Q: The target is a DUF38 domain-containing protein from Caenorhabditis, possibly just one domain of it.

Target sequence: MHLSTVFLVFLPTVAFSYSTTFDIQHTKEAYNLMILLKDSIDLDQIDALDAFVDPKFTWDDCKEIMGYAEYVRMLKIYSSAKAMNTNWSLEDSGTHMKENVLYFTIRHNYRKLAYYPDLHFEAKPLGKNGAYILTRGKSDRCGKLEEN

Starting nanobody, numbered sequentially along the chain: QVQLQESGGGLVQAGGSLRLSCAASGRTDGLQIMGWFRQAPGKEREFVATIYLNYGVTYYTDSVKGRFTISRDNAKNTVYLQMNSLKPDDTAVYYCAALNEIVFYPYREEVYDYWGQGTQVTVSS

The predicted pose of the binder on its target:
């Protein structure tokens, strides 16, 4: 009895099909950026970020906003000390495109401790080759998210 | 579906330099990662360097950081390994490897689908 699968294929014609395909492609690009960031940290090669992070990048850890140079300095310290938890997965429901900005969320696996917050990122297309560049990041470290 | 051909190996004195090339042919339009591994006599094959072709991001094993540089020429589907300040411990067969997708931990040899035949590098003291 496989008619339900065929019936699902008929559900919302063009718009649903495009949305599903669009979400899959943008999830793939978000995943690629997560891999690049994770590998840079795990291999202690933070200068690699120059290739996929915007020089105007800002990181918001809920206590302060740091620019790219400060973010790199922080990552160099934690990466060299092996003090970063990069046991990450992509939160699929948070991946979307709005006004040519890719939004996605990285989640820590094995979240027994509340101090491993979600990490929210924004990225934009980098030219015409399909690559994306990180433009902004935010940690949920402060226990209350703004409900704006 | 992808063939890899290394070149540029040879004998060089310690402190010298050598440039390896890896040319990819066949169905190369899907390649995402290329890299270099090496195997010294009696040892397991080990990671040297890798490059994410579309991003230009590079990674190196610790023992070659600052001495080796991996680079690409996408127009020629060729990856290079510039090896400077060579040491006798760099003596090995150097293998080119490639993969059609981005993966975690590109230093793991088991994720690569395509391999070259290898080129010998010998560094004399």
């Amino acid at each position: 009895m496989h008619l339900s699968t065929v019936f699902l294929v008929f559900l919302p014609t063009v718009a649903f099909s495009y949305s599903t395909t669009f979400d899959i492609q943008h999830t793939k690009e978000a995943y690629n950026l997560m891999i690049l960031l994770k590998d840079s940290i795990d291999l202690d090669q933070i200068d690699a970020l120059d290739a996929f992070v915007d020089p105007k990048f800002t990181w918001d850890d809920c206590k302060e906003i740091m620019g790219y140079a400060e973010y790199v300095r922080m990552l160099k310290i934690y990466s060299s000390a092996k003090a970063m938890n990069t046991n990450w997965s992509l939160e699929d429901s948070g991946t979307h495109m709005k006004e040519n900005v890719l939004y996605f969320t990285i989640r820590h696996n094995y979240r027994k401790l509340a101090y491993y917050p979600d990490l929210h990122f924004e990225a934009k297309p980098l030219g015409k080759n399909g690559a994306y560049i990180l433009t902004r990041g935010k940690s949920d470290r402060c226990g209350k998210l703004e409900e704006n | 579906q992808v063939q890899l051909q290394e070149s540029g190996g040879g004998l060089v004195q310690a402190g010298g330099s050598l440039r390896l090339s890896c040319a990819a042919s066949g169905r190369t339009d899907g390649l995402q990662i290329m890299g270099w591994f090496r195997q010294a006599p009696g040892k397991e094959r080990e990671f040297v360097a890798t490059i994410y072709l579309n991003y230009g991001v590079t990674y190196y094993t610790d023992s070659v950081k600052g001495r080796f540089t991996i680079s690409r020429d996408n127009a020629k589907n060729t990856v290079y390994l510039q090896m400077n300040s060579l040491k006798p411990d760099d003596t090995a067969v150097y293998y080119c490897a490639a993969l059609n997708e981005i993966v975690f931990y590109p230093y793991r040899e088991e994720v690569y689908d395509y391999w070259g035949q290898g080129t010998q590098v010998t560094v004399s003291s």

All structures and changes in binding here are computed predictions, not measurements.

What does P106S do in the binder's CDR3?

A: It scores above the starting design and becomes the incumbent. Proline only grazes the target's D39, whereas serine hydrogen-bonds to it. A small donor plausibly suits this carboxylate, even though the binder's Y105 loses its hydrogen bonds to target K38 and D39.

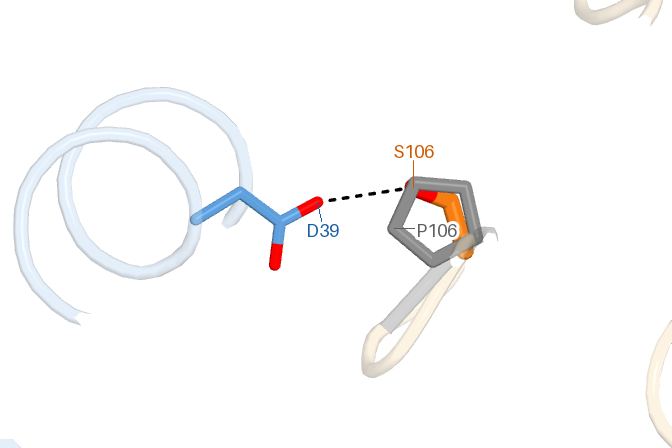
P106S beside target D39, with the old side chain gray, the new one orange and the target blue. Each close-up shows one of several predicted models, with close polar atoms joined by dashes; a bond that most other predictions lack is treated as absent in the text.

Q: What about Q32E, in CDR1?

A: The candidate scores level with the incumbent, so glutamine stays. It has no steady target contact, and glutamate merely brushes the target's K28, apparently too lightly for the opposite charges to help.

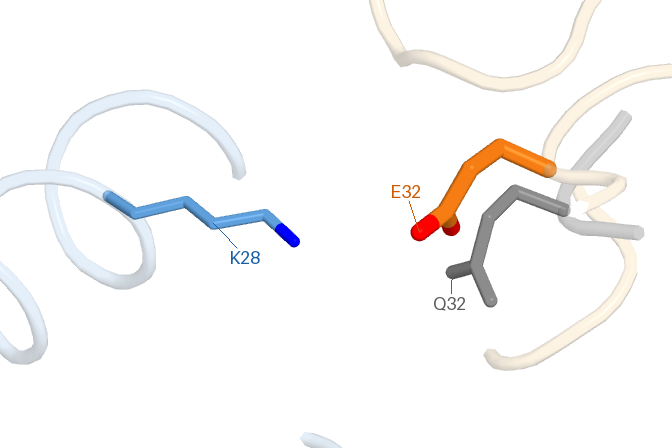
Q32E with target K28.

Q: How does Y107D fare in CDR3?

A: It comes out about even and is not kept. Aspartate rests against the target's L43 as tyrosine does, and binder Y105 regains its backbone hydrogen bond to target D39. The ring seems dispensable in this design.

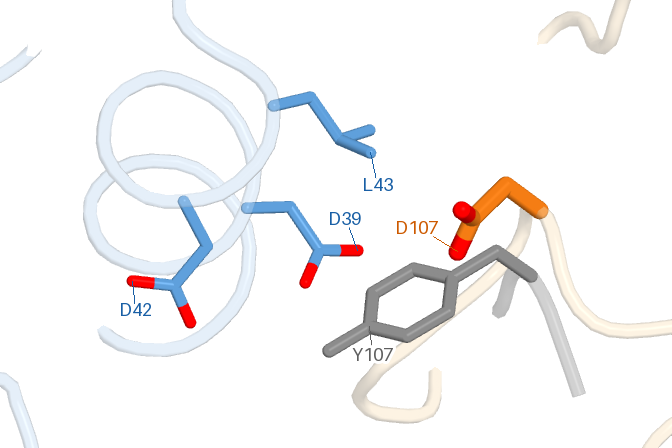
Y107D with target D39, D42 and L43.

Q: And V103T, in the same loop?

A: The prediction hardly moves, and valine remains. These similarly shaped side chains both just skim the target's I35, and the added hydroxyl finds no partner on the target.

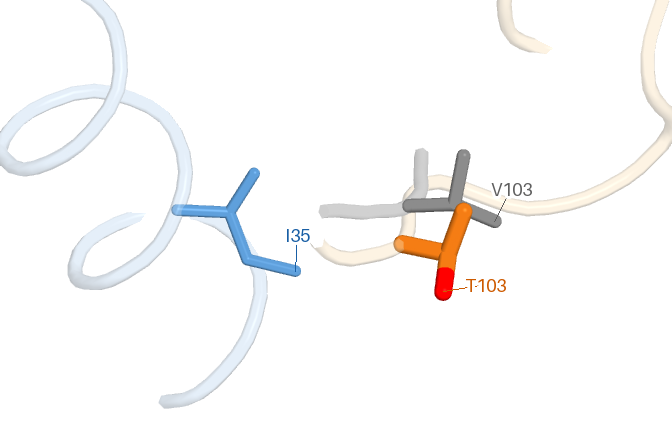
V103T with target I35.

Q: What happens with V57L in CDR2?

A: It roughly ties with the incumbent and is set aside. Valine lies against the target's A51, while the longer leucine also reaches L36, A48 and F52. That looks like a good hydrophobic match, but the extra contact brings no predicted gain.

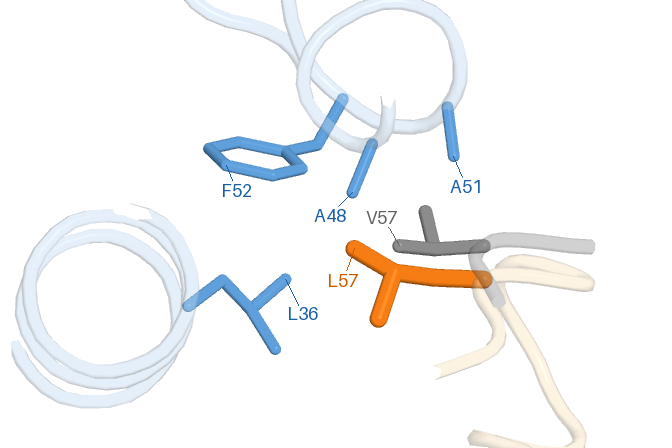
V57L with target L36, A48, A51 and F52.

Q: Back in CDR3, what does V103E do?

A: This candidate comes out far ahead in the prediction and takes over as incumbent. Where valine skims target I35, glutamate hydrogen-bonds through its backbone to target Y31. Elsewhere, binder E101 forms a salt bridge with target K28, framework F47 meets target L43, and binder Y105 recovers its bond to target K38, while binder F104 leaves target I35 and K38. Since the new bond at 103 uses the backbone, the benefit may come from a resettled loop, which the valine-like threonine would not produce.

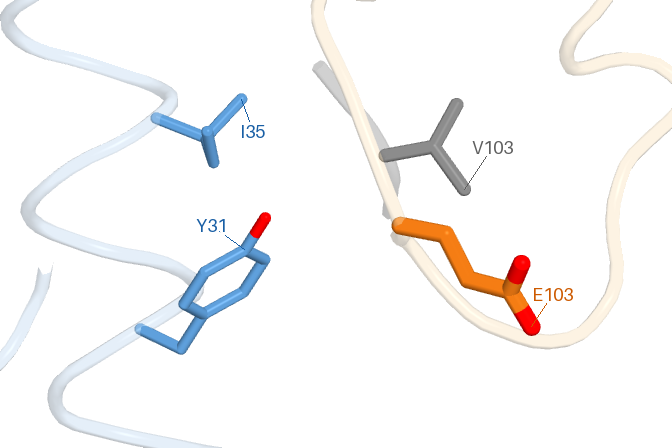
V103E with target Y31 and I35.

Q: How about Y55F in CDR2?

A: It scores far below the incumbent. Tyrosine nestles among the target's L33, L36, F52 and A131 and hydrogen-bonds to the backbone of Y132, in a strand. Phenylalanine keeps much of the packing but cannot make that bond, and binder N54 also loses its bond to target N129. The hydroxyl probably anchors the ring in this mostly hydrophobic site.

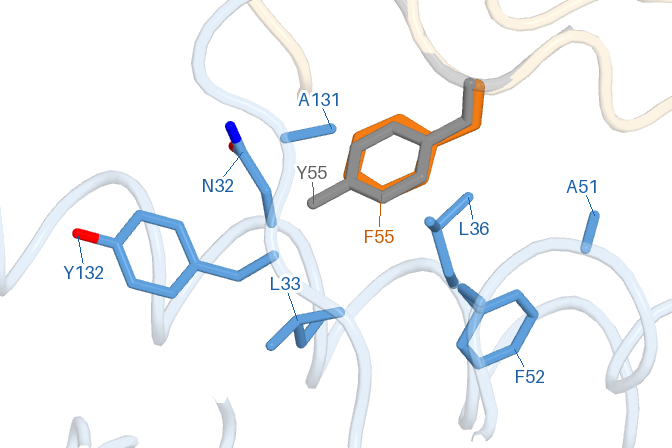
Y55F with target N32, L33, L36, A51, F52, A131 and Y132.

Q: What does Y59T do, further along CDR2?

A: The candidate falls far behind in the prediction. Tyrosine spans the target's L36, D39, S40, L43, Q45 and A48, hydrogen-bonding to S40 and the backbone of L36. Threonine touches only L43 and Q45. It has a hydroxyl too, but is presumably too short to deliver it to those partners.

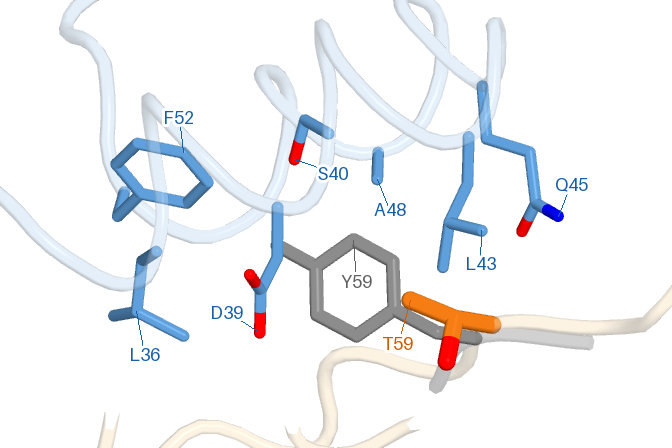
Y59T with target L36, D39, S40, L43, Q45, A48 and F52.

Q: And Y55M, in the same loop?

A: Methionine scores far below tyrosine, which stays. Of this position's target contacts only F52 survives, and the bond to the Y132 backbone is gone. Taken with phenylalanine, this suggests that hydrophobicity alone is insufficient and that the site favors a ring tipped with a hydroxyl.

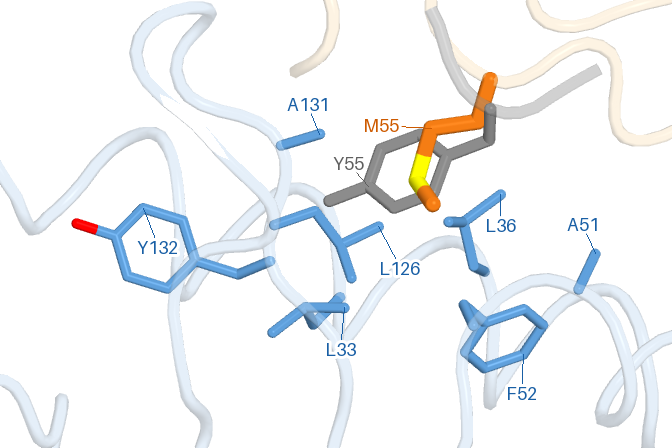
Y55M with target L33, L36, A51, F52, L126, A131 and Y132.

Q: What comes of I102V in CDR3?

A: It comes out ahead in the prediction and is the new incumbent. Valine, one carbon smaller, sits against the same N32 and I35 on the target's helix. Binder Y55 gains packing with target Y132 and binder E103 with target Y31, though binder Y105 loses its bond to target K38. Less bulk may let the surfaces settle together, but the contacts at 102 do not themselves explain the gain.

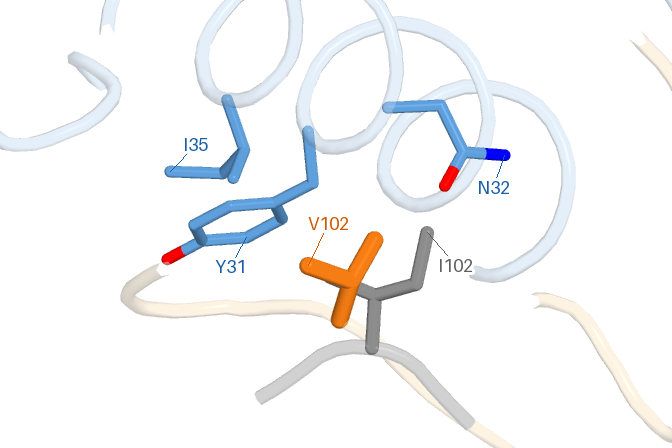
I102V with target Y31, N32 and I35.

Q: How does S106H compare, also in CDR3?

A: It scores far below the incumbent. Serine now holds the target's D39 through both side chain and backbone. Histidine presses against D39 and keeps a hydrogen bond, but loses the backbone one, which proline cannot donate either. Binder Q32, F47 and E103 also lose contacts, with target N32, L43 and Y31 respectively. The larger ring probably displaces the loop.

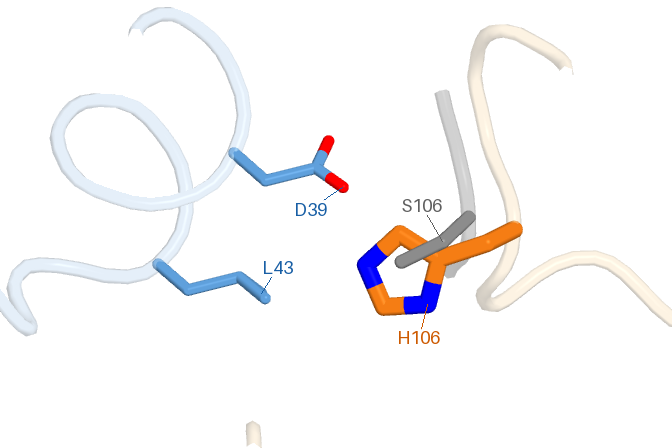
S106H with target D39 and L43.

Q: What about T58A in CDR2?

A: The two designs score about the same, so threonine is retained. It makes only glancing contact with the target's Q45, in a loop, while alanine bonds to Q45 through its backbone. The side chain here appears to matter little.

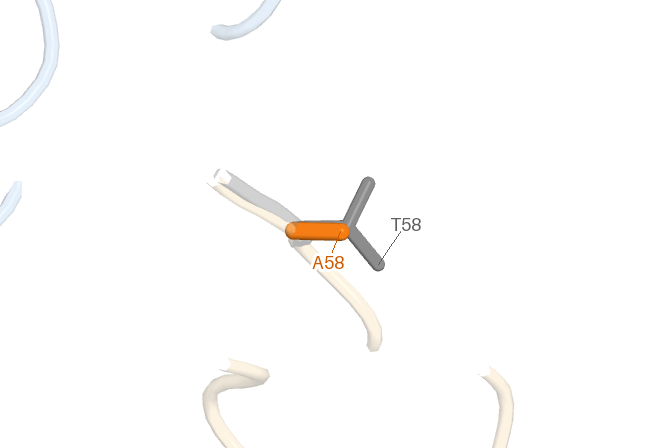
Close-up of T58A, with no target residue near enough to draw.

Q: And E101S, in CDR3?

A: The candidate comes out level in the prediction, leaving the incumbent in place. Glutamate lies against the target's K28 and forms a salt bridge, whereas serine scarcely reaches it. The bridge thus seems to add little, perhaps because water competes for both charges, and is unlikely to account for the gain from V103E.

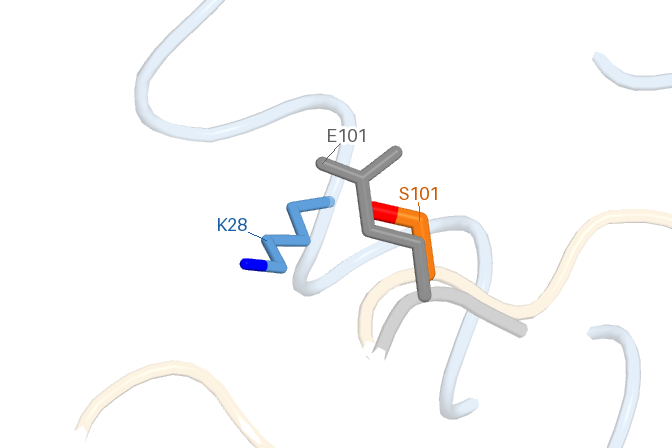
E101S with target K28.

Q: What does Y52R do in the binder's CDR2?

A: It lands far behind in the prediction. Tyrosine leans on the target's L36 and hydrogen-bonds to D39. Arginine keeps L36, forms a salt bridge with D39, and adds packing on target I35 and a hydrogen bond to target N32. Those contacts do not explain the drop. Possibly it is costly to confine a flexible, charged chain beside these hydrophobic residues.

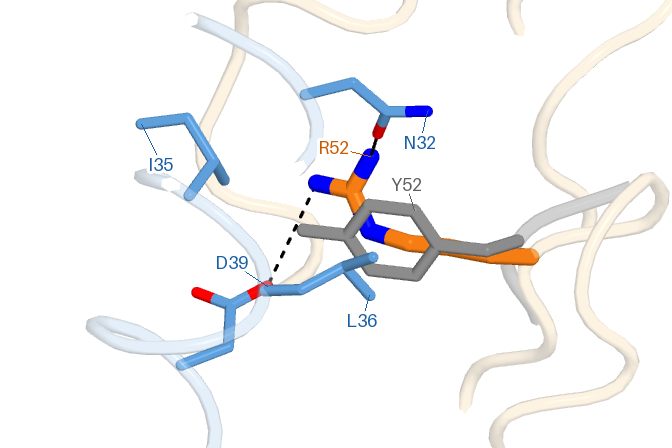
Y52R with target N32, I35, L36 and D39.

Q: How does Y107I fare in CDR3?

A: It scores far below the incumbent and is dropped. In this design tyrosine packs against the target's D42 and L43 and hydrogen-bonds to D42, while isoleucine retains only L43. The packing of binder Y55 with target Y132 and of binder E103 with target Y31 also disappears. Aspartate is tolerated in the earlier design, where tyrosine has no D42 bond, so either that bond has come to matter or a branched, nonpolar side chain fits poorly here.

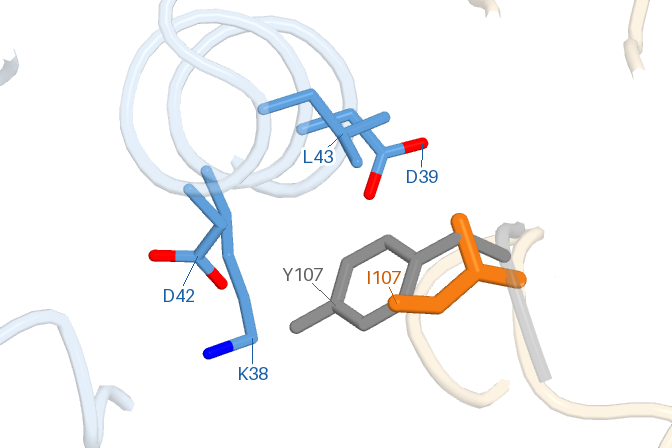
Y107I with target K38, D39, D42 and L43.

Q: Which design is best overall?

A: The one carrying P106S, V103E and I102V. It scores far above the start, and its interface is predicted with confidence.

Final sequence: QVQLQESGGGLVQAGGSLRLSCAASGRTDGLQIMGWFRQAPGKEREFVATIYLNYGVTYYTDSVKGRFTISRDNAKNTVYLQMNSLKPDDTAVYYCAALNEVEFYSYREEVYDYWGQGTQVTVSS

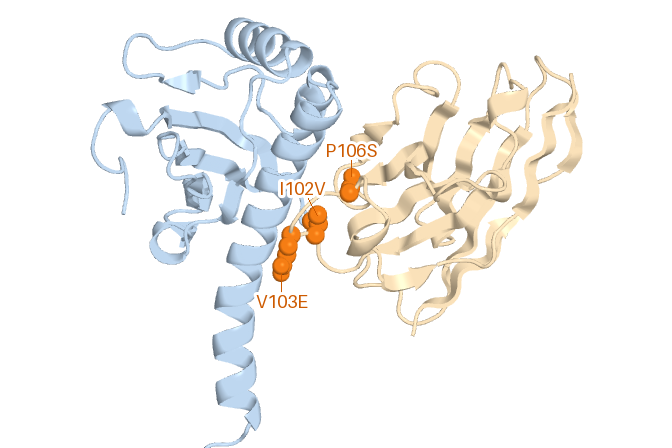
The whole final complex, with the target pale blue, the binder pale orange and the side chains that differ from the start as orange spheres.

Q: What does this target want from a binder?

A: The predictions favor three tyrosines in CDR2, each combining packing with hydrogen bonding around the target's L36. Binder Y52 bonds to target D39, binder Y55 to the target's Y132 backbone, and binder Y59 to target S40 and the L36 backbone.

In CDR3, they favor a compact valine at 102 against target N32 and I35, glutamate at 103 beside target Y31, and a small donor, serine, at 106 facing target D39. Tyrosine at 107 suits target D42 and L43 in the final design. Binder positions 32, 57, 58 and 101 tolerate the mutations tried without gaining from them.

The predictions argue against removing the hydroxyl at 55, shortening 59, or placing arginine at 52, histidine at 106 or isoleucine at 107. Extra contacts and salt bridges do not by themselves promise stronger predicted binding.